# Mutating a minibinder against a DUF1877 family protein

The target was a DUF1877 family protein from Bacillales.

Target sequence: MGMCGNYMIANDEMIDSWIAGTIDLYEVELKEEDMLDIDKTWQAIPYTLCGELMDGEPPFCYVVPLLTDQAVEFGEFGAFYLHSEQVKAAYEAIANMSESALKEKYHFPTLVENDVYPLHEGDEAEGFFAYMFHHFQSIQAFFKRAAEKEKGLIFYIS

Starting binder: SYGRRDDDAELDLRALRGLVRAAARRANEILDDEEEKERMRRAADEGDRAALGELYRELRRLLPA

In silico complex, binder last:
């Protein structure tokens, strides 16, 4: 089964309790509206926005927040968090980002050269961009909801 | 489509290698030991699934929270 990126909305107090080890995230009841699955796009999107998979420049690095100083033990790969102020900063950066603006940052040969998951031999630049942009739009909508609720996010790979 | 290529073991290995390489690059900014830096770079490039998983956990422990 592939490796997919997942977000969940969580308020700052819940995130802080999870960091402190006082709650078990596996036992938290989640609503579908507070979750987003971006499929296999979790390497391509930060690479396109930041030029880096982990620890890129704020605020674009918060969009897929593979942040080494904001990680917590969870499953095989850990999980990563954003507090509400970081969610707001990311949303403000991407809220009005058009398809053409994202395409200007997109460089397919570089993604191929760096073996970016899930690119496969025979994939074409336009088809892969459409796939990535579809999930980027879902991220824009999801970050809008989280920002309007003044909440943070947890991101994990599964 | 891309979502339908589940369970391709080579693709899953590539996904993990991407994570490990990124974590190793970050750890190398902290480490002073050039032999250890080179060991980590080589292990990230050459490791199988189990070795990459173990290396990722090691890198997670080295990086400040």
């Amino acid at each position: 089964m592939g490796m997919c990126g997942n977000y969940m909305i969580a308020n700052d107090e819940m995130i802080d309790s999870w960091i402190a080890g006082t709650i078990d995230l596996y036992e938290v009841e989640l609503k579908e509206e507070d979750m987003l699955d971006i499929d296999k796009t979790w390497q391509a999107i930060p690479y396109t926005l930041c030029g880096e998979l982990m620890d890129g420049e704020p605020p674009f690095c918060y969009v897929v927040p593979l942040l080494t100083d904001q990680a917590v033990e969870f499953g095989e790969f850990g999980a990563f968090y954003l507090h509400s102020e970081q969610v707001k900063a990311a949303y403000e950066a991407i809220a009005n980002m058009s398809e053409s603006a994202l395409k200007e940052k997109y460089h397919f040969p570089t993604l191929v050269e760096n073996d970016v998951y899930p690119l496969h031999e025979g994939d074409e630049a336009e088809g892969f961009f459409a796939y990535m942009f579809h999930h980027f739009q879902s991220i824009q909508a999801f970050f809008k909801r989280a920002a309007e609720k003044e909440k943070g996010l947890i991101f994990y790979i599964s | 489509s891309y979502g339908r290529r589940d369970d391709d073991a080579e693709l899953d290995l590539r996904a993990l290698r991407g994570l490990v390489r990124a974590a190793a690059r970050r750890a190398n900014e902290i480490l002073d030991d050039e032999e250890e830096k080179e060991r980590m770079r080589r292990a990230a490039d050459e490791g199988d699934r189990a070795a990459l998983g173990e290396l990722y956990r090691e890198l997670r422990r080295l990086l400040p929270a």

Every structure and outcome here came from a prediction model, with nothing measured at the bench.

## 1. R5->L/A15->W/A23->M

This candidate scored far below the starting design, and no reliable complex emerged. Binder A15, in helix 1, had nestled against target M3, W42 and Y117, whereas R5 and A23 had only grazed the target. Tryptophan may have been too bulky for that site, although its effect was not isolated.

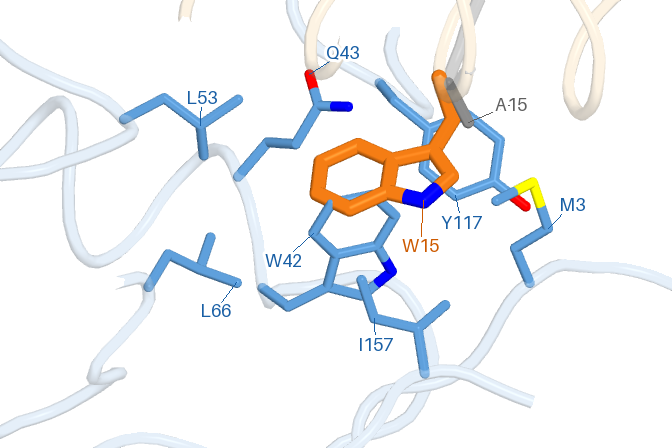
A15->W laid onto the earlier pose, with the old side chain gray, the new one orange and target residues, including M3, W42 and Y117, blue. The close-ups each come from a single predicted structure, whose polar contacts are dashed; the text counts only contacts that most of the models share.

## 2. R26->K/G53->M

The pair was predicted to be advantageous and became the best design so far. In helix 1, binder K26 moved the salt bridge from target D55 to E52 while resting against M54 and D55. In helix 3, binder M53 reached target E76 and F77, where glycine had made no lasting contact. Covering the aromatic ring, changing the charge partner, or both could have helped.

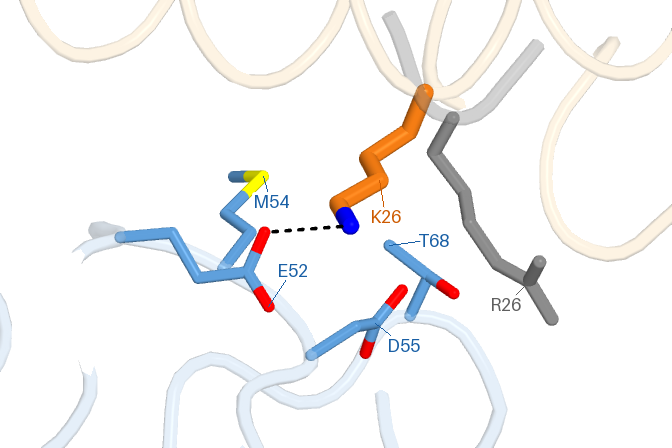
R26->K beside target E52, M54, D55 and T68.

## 3. D8->K/D12->T

The candidate underperformed the best design so far in silico. Both aspartates had only brushed the target; now binder K8, in the opening loop, met target M1, and T12, in helix 1, met target M3. Farther along, binder A23 and K26 lost their packing with target M54, which may have outweighed those gains.

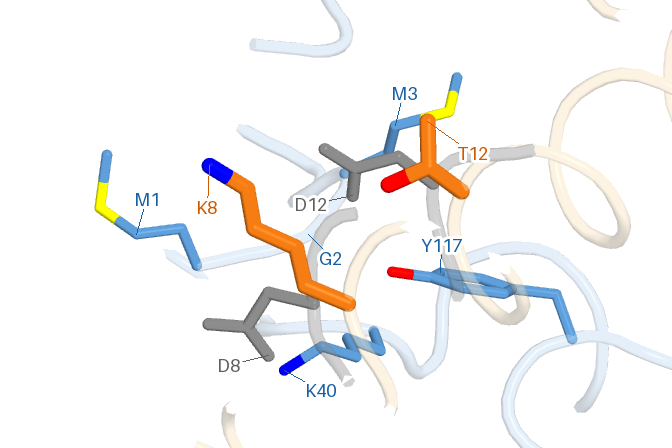
D12->T and D8->K near target M1, G2, M3, K40 and Y117.

## 4. L16->F/R60->H

The predicted effect was strongly negative. Binder F16, in helix 1, kept leucine's contact with target F77 and added M3. In helix 3, however, binder H60 lost the salt bridge to target E73, and binder M53 came away from target F77. Histidine, shorter and mostly neutral, was probably a poor substitute for arginine, and the added phenyl ring may also have crowded the site.

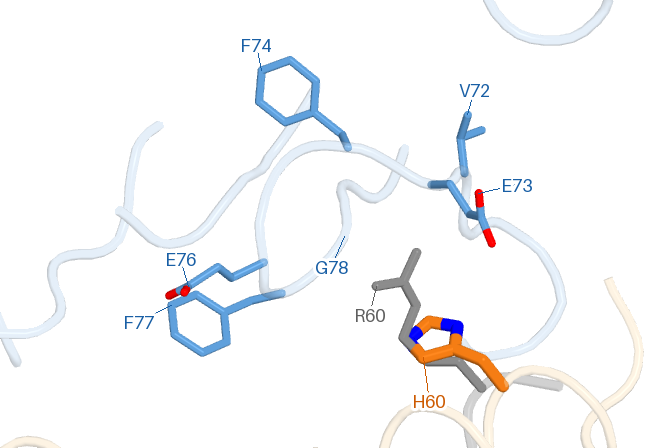
R60->H alongside target V72, E73, F77 and G78.

## 5. R14->K/L63->V

These conservative mutations scored below the best design so far. Binder K14, in helix 1, preserved the salt bridge to target D115 and the hydrogen bond to the L119 backbone. Binder V63, in helix 3, still touched target T68. The contacts did not explain the decline.

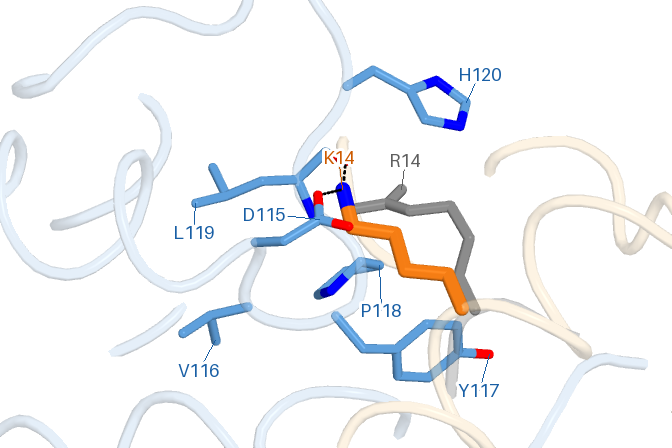
R14->K with target D115, Y117 and L119.

## 6. M53->R/Y56->M

This helix 3 pair was predicted to be severely damaging, leaving the binder without a credible placement. Binder M53 and Y56 had both leaned on target F77, and Y56 had also hydrogen-bonded to its backbone. Adding a charge while removing tyrosine's ring and hydroxyl plausibly dismantled that patch.

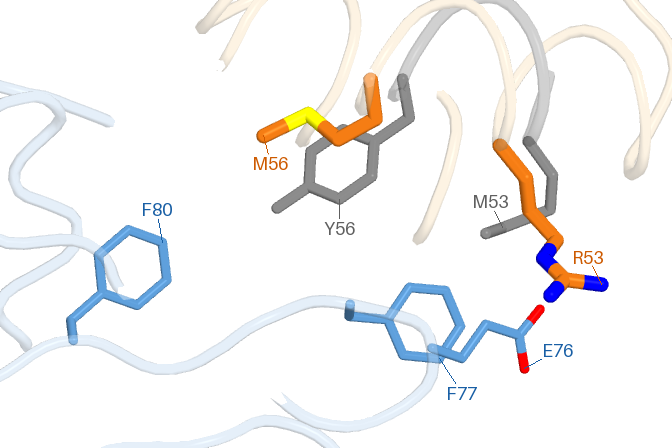
M53->R and Y56->M near target E76, F77 and F80.

## 7. R25->N/R49->K

In silico, the candidate underperformed the best design so far. Binder R25, in helix 1, had only skimmed target Y47, but R49, in helix 3, had formed a salt bridge with target E76. Neither replacement held a steady contact. Lysine kept the charge but perhaps lacked the reach, giving up the bridge with nothing in its place.

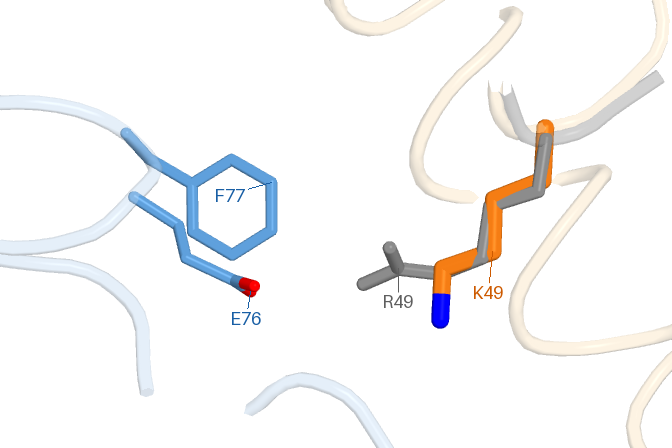
R49->K next to target E76 and F77.

## 8. L19->R/R49->P

The predicted effect was sharply negative, with no dependable binding pose. Binder L19, in helix 1, had sat among target W42, M54 and I157, a hydrophobic group ill suited to a charge. Proline at binder position 49 removed the partner of target E76 and could also have distorted helix 3.

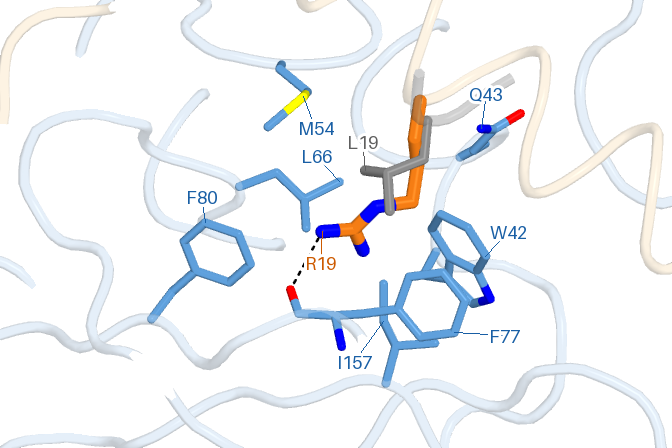
L19->R among target W42, M54, F77 and I157.

## 9. Y2->Q/L19->D

This pair scored far below the best design so far and could not be placed with confidence. Binder Y2, in the opening loop, had lain against target Y131. Losing that ring may have mattered, but the likelier cost was burying an aspartate against hydrophobic target W42, M54 and I157.

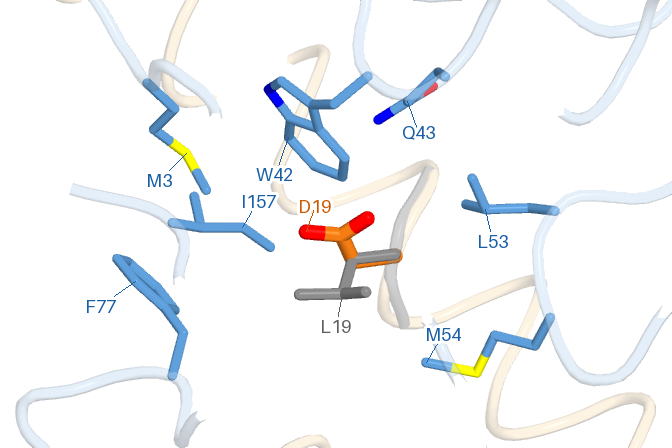
L19->D overlaid on the earlier pose, with target W42, M54 and I157.

## 10. L19->I/R60->A

Together, these mutations were predicted to be highly damaging. Binder I19 retained target W42 and M54 but no longer reached I157, and binder A60 could not pair with target E73. Binder A23 also slipped off target M54. Isoleucine's different branching, the missing salt bridge, or both may have been responsible.

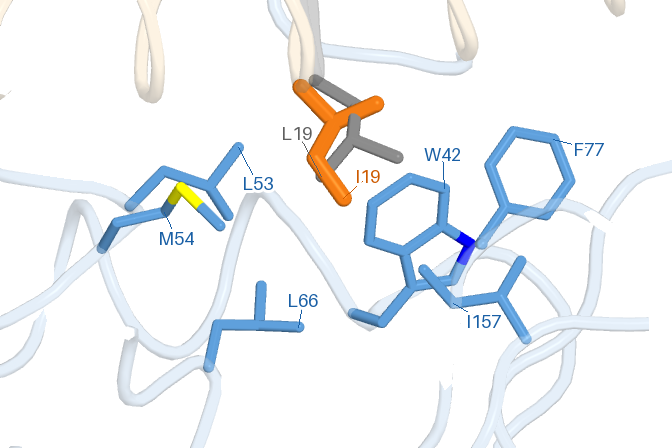
L19->I facing target W42, M54 and I157.

## 11. L19->F/R49->L

The candidate underperformed by a wide margin in silico. Binder F19 kept leucine's partners and added target L66, F77 and F80, while binder L49 lost the bridge to target E76 and found no replacement. The ring's wider reach may have reflected crowding more than a good fit.

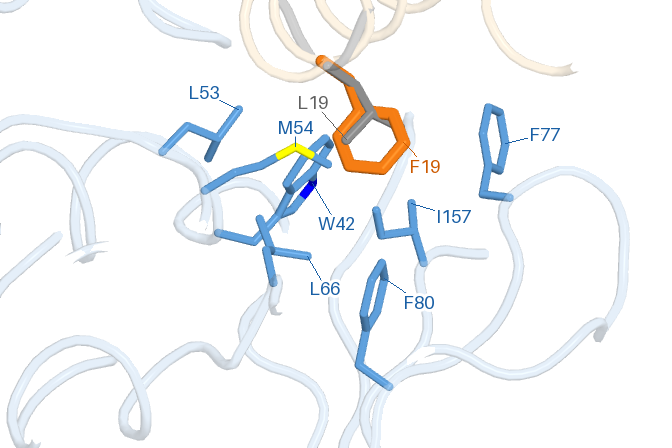
L19->F surrounded by target W42, M54, L66, F77, F80 and I157.

## 12. L16->Y/A23->G

These helix 1 mutations had a strongly negative predicted effect and yielded no convincing complex. Binder L16 had contacted target F77, and binder A23 had contacted target M54. Tyrosine may have been too large or polar, while glycine removed a packing methyl group and could have loosened the helix.

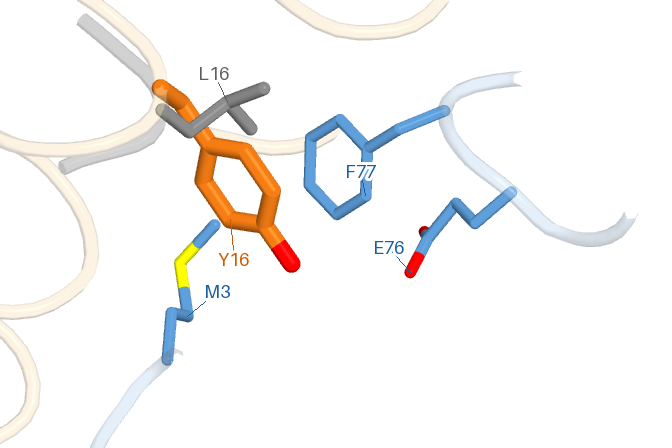
L16->Y near target M3, E76 and F77.

## 13. R49->S/R60->Y

The result scored well below the best design so far, a large drop. Binder Y60 spread across target A71, V72, E73, G78 and F80, hydrogen-bonding to the V72 and A79 backbones. Yet the salt bridges to target E73 and E76 were gone, and binder L19 lost target M54. Neutral contacts apparently did not compensate along this acidic loop.

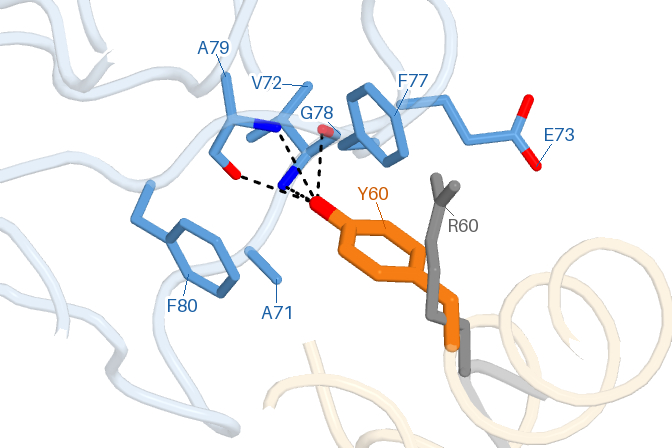
R60->Y against target A71, V72, E73, A79 and F80.

## 14. D8->A/G18->K/L19->K

The combination was predicted to be very damaging, and its pose was unresolved. Binder D8 and G18 had made only glancing contacts. Suspicion therefore fell mainly on binder K19, which brought another charge to the nonpolar site formed by target W42, M54 and I157.

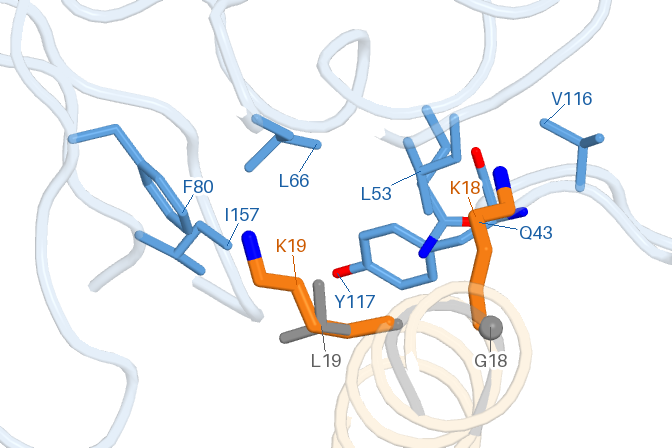
L19->K and G18->K superimposed on the earlier pose, with target Q43, L53, F80 and I157.

## 15. K26->R/M53->R/P64->A

The predicted effect was negative. Binder R26 again paired with target D55 instead of E52. Binder R53 bridged to target E76 but left F77, while binder R49 lost its own bridge to that glutamate. In the terminal loop, binder A64 gave up most of proline's contact with target T68 and D69. With binder L19 and A23 also leaving target M54, reduced hydrophobic packing was a plausible cause.

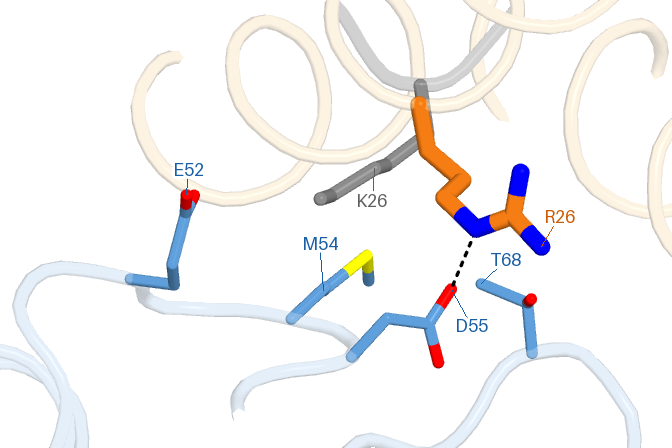
K26->R with target E52, M54, D55 and T68.

## 16. R14->Q/R49->W

This candidate outperformed the best design so far in silico, and both mutations were carried forward. Binder Q14 replaced the salt bridge to target D115 with hydrogen bonds to its side chain and to the D115 and V116 backbones, keeping the bond to L119. Binder W49 traded target E76 for packing against M3 and F77, and binder L11 gained target P118. Unlike earlier replacements at position 49, tryptophan offered a new hydrophobic contact, though either mutation could have driven the gain.

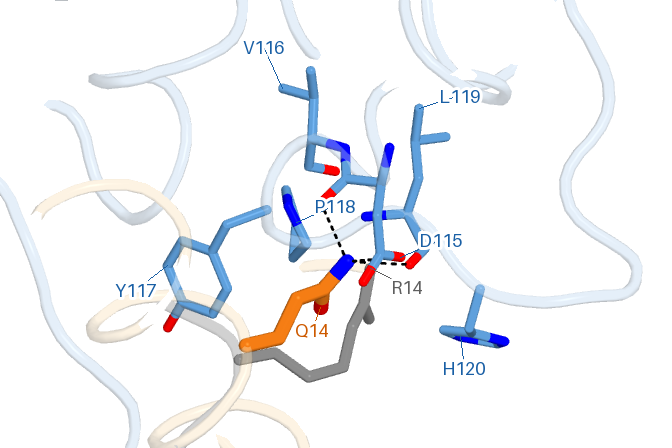
R14->Q along target D115, V116, Y117, P118 and L119.

## 17. G18->Q/N28->S/I30->K

These helix 1 mutations were predicted to be advantageous, and all were kept. Binder Q18 hydrogen-bonded to the backbone of target N114, which glycine had not reached; positions 28 and 30 stayed off the interface. Binder R4 gained a salt bridge with target D39, and binder G3 a backbone hydrogen bond to target H135, while binder Q14 shed several contacts. The new polar links may have helped, but indirect effects of the other two mutations remained possible.

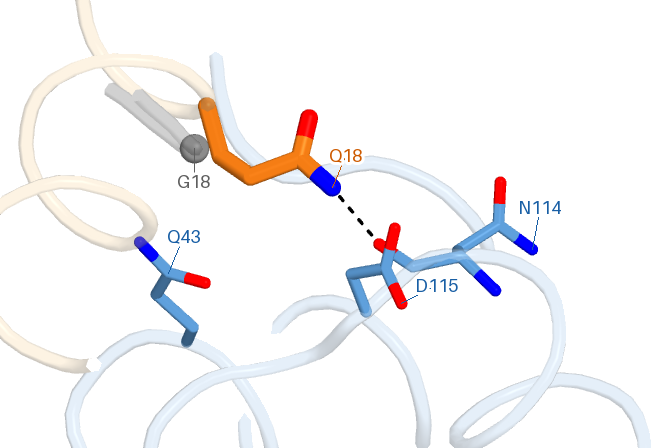
G18->Q beside target Q43, N114 and D115.

## 18. L19->F/A22->T/A27->G

The candidate scored far below the best design so far. Binder F19 again touched more of the target, adding F77, F80 and I157, but binder T22 lost target L53 and binder A15 lost target W42. Larger side chains may have shifted helix 1, and glycine at the noncontacting position 27 may have destabilized it.

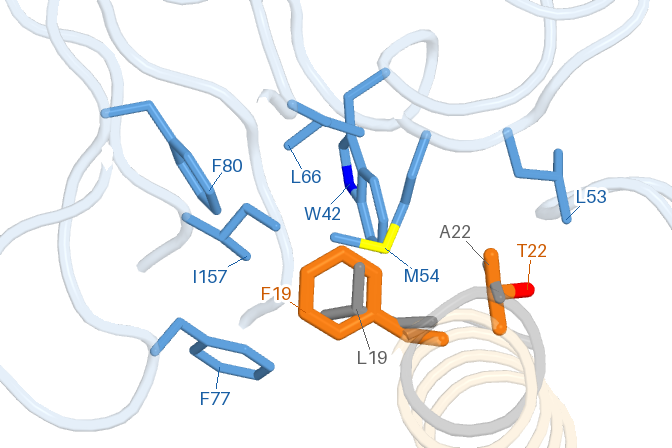
L19->F and A22->T among target W42, L53, M54, F77 and F80.

## 19. D12->E/L16->I/L19->A

The predicted effect was heavily negative, with no trustworthy pose. Binder D12 had hydrogen-bonded to target Y117 and the G2 backbone, a geometry that the longer glutamate might have missed. Binder I16 changed the shape facing target F77, and A19 probably left a gap beside target W42 and M54.

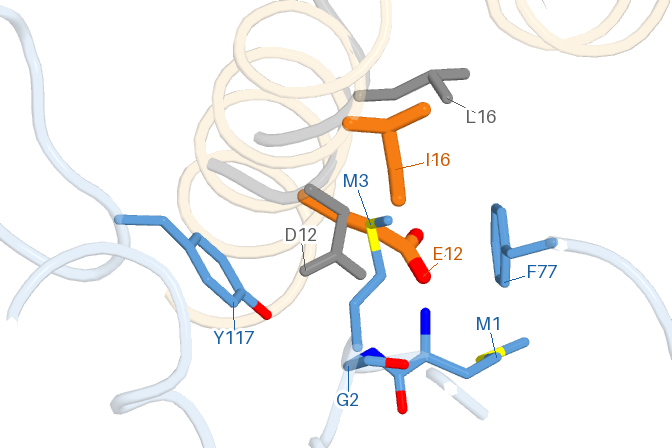
D12->E and L16->I placed on the earlier pose, with target G2, M3, F77 and Y117.

## Final design

Candidate 17 was the best overall and far outperformed the starting design in silico. It carried R14->Q/G18->Q/R26->K/N28->S/I30->K/R49->W/G53->M, and its interface was predicted with confidence.

Final binder: SYGRRDDDAELDLQALRQLVRAAARKASEKLDDEEEKERMRRAADEGDWAALMELYRELRRLLPA

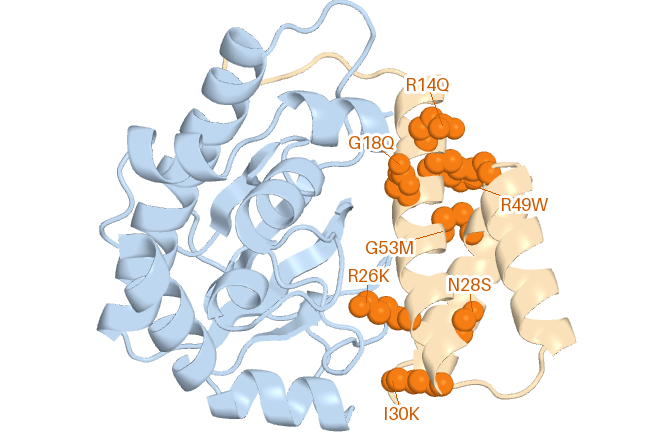
The whole final complex, with the target pale blue, the binder pale orange and side chains that differ from the start as orange spheres.

## What the predictions favored

The predictions favored a closely fitted nonpolar face on binder helix 1: A15 against target M3, W42 and Y117, L16 against F77, L19 against W42 and M54, and alanines 22 and 23 against M54. Every candidate that replaced binder L19 fared much worse, whether with a charged, smaller, differently branched or aromatic residue, although each carried other mutations too.

On binder helix 3, they favored large hydrophobic side chains, W49, M53 and Y56, around target F77. Positive charges suited the acidic loops, with binder K26 pairing with target E52, and R60 with target E73; all candidates lacking R60 ranked far lower. Binder D12 and Q18 supplied hydrogen bonds, and Q14 arrived in a favored pair. In the opening loop, binder R4, R5 and D7 met opposite charges on the target.

The predictions argued against charge in the hydrophobic center, extra bulk at binder positions 15, 16 and 19, and surrendering a salt bridge for nothing in return. New glycine or proline in the helices appeared only in disfavored candidates, and additional contacts alone did not ensure better predicted binding.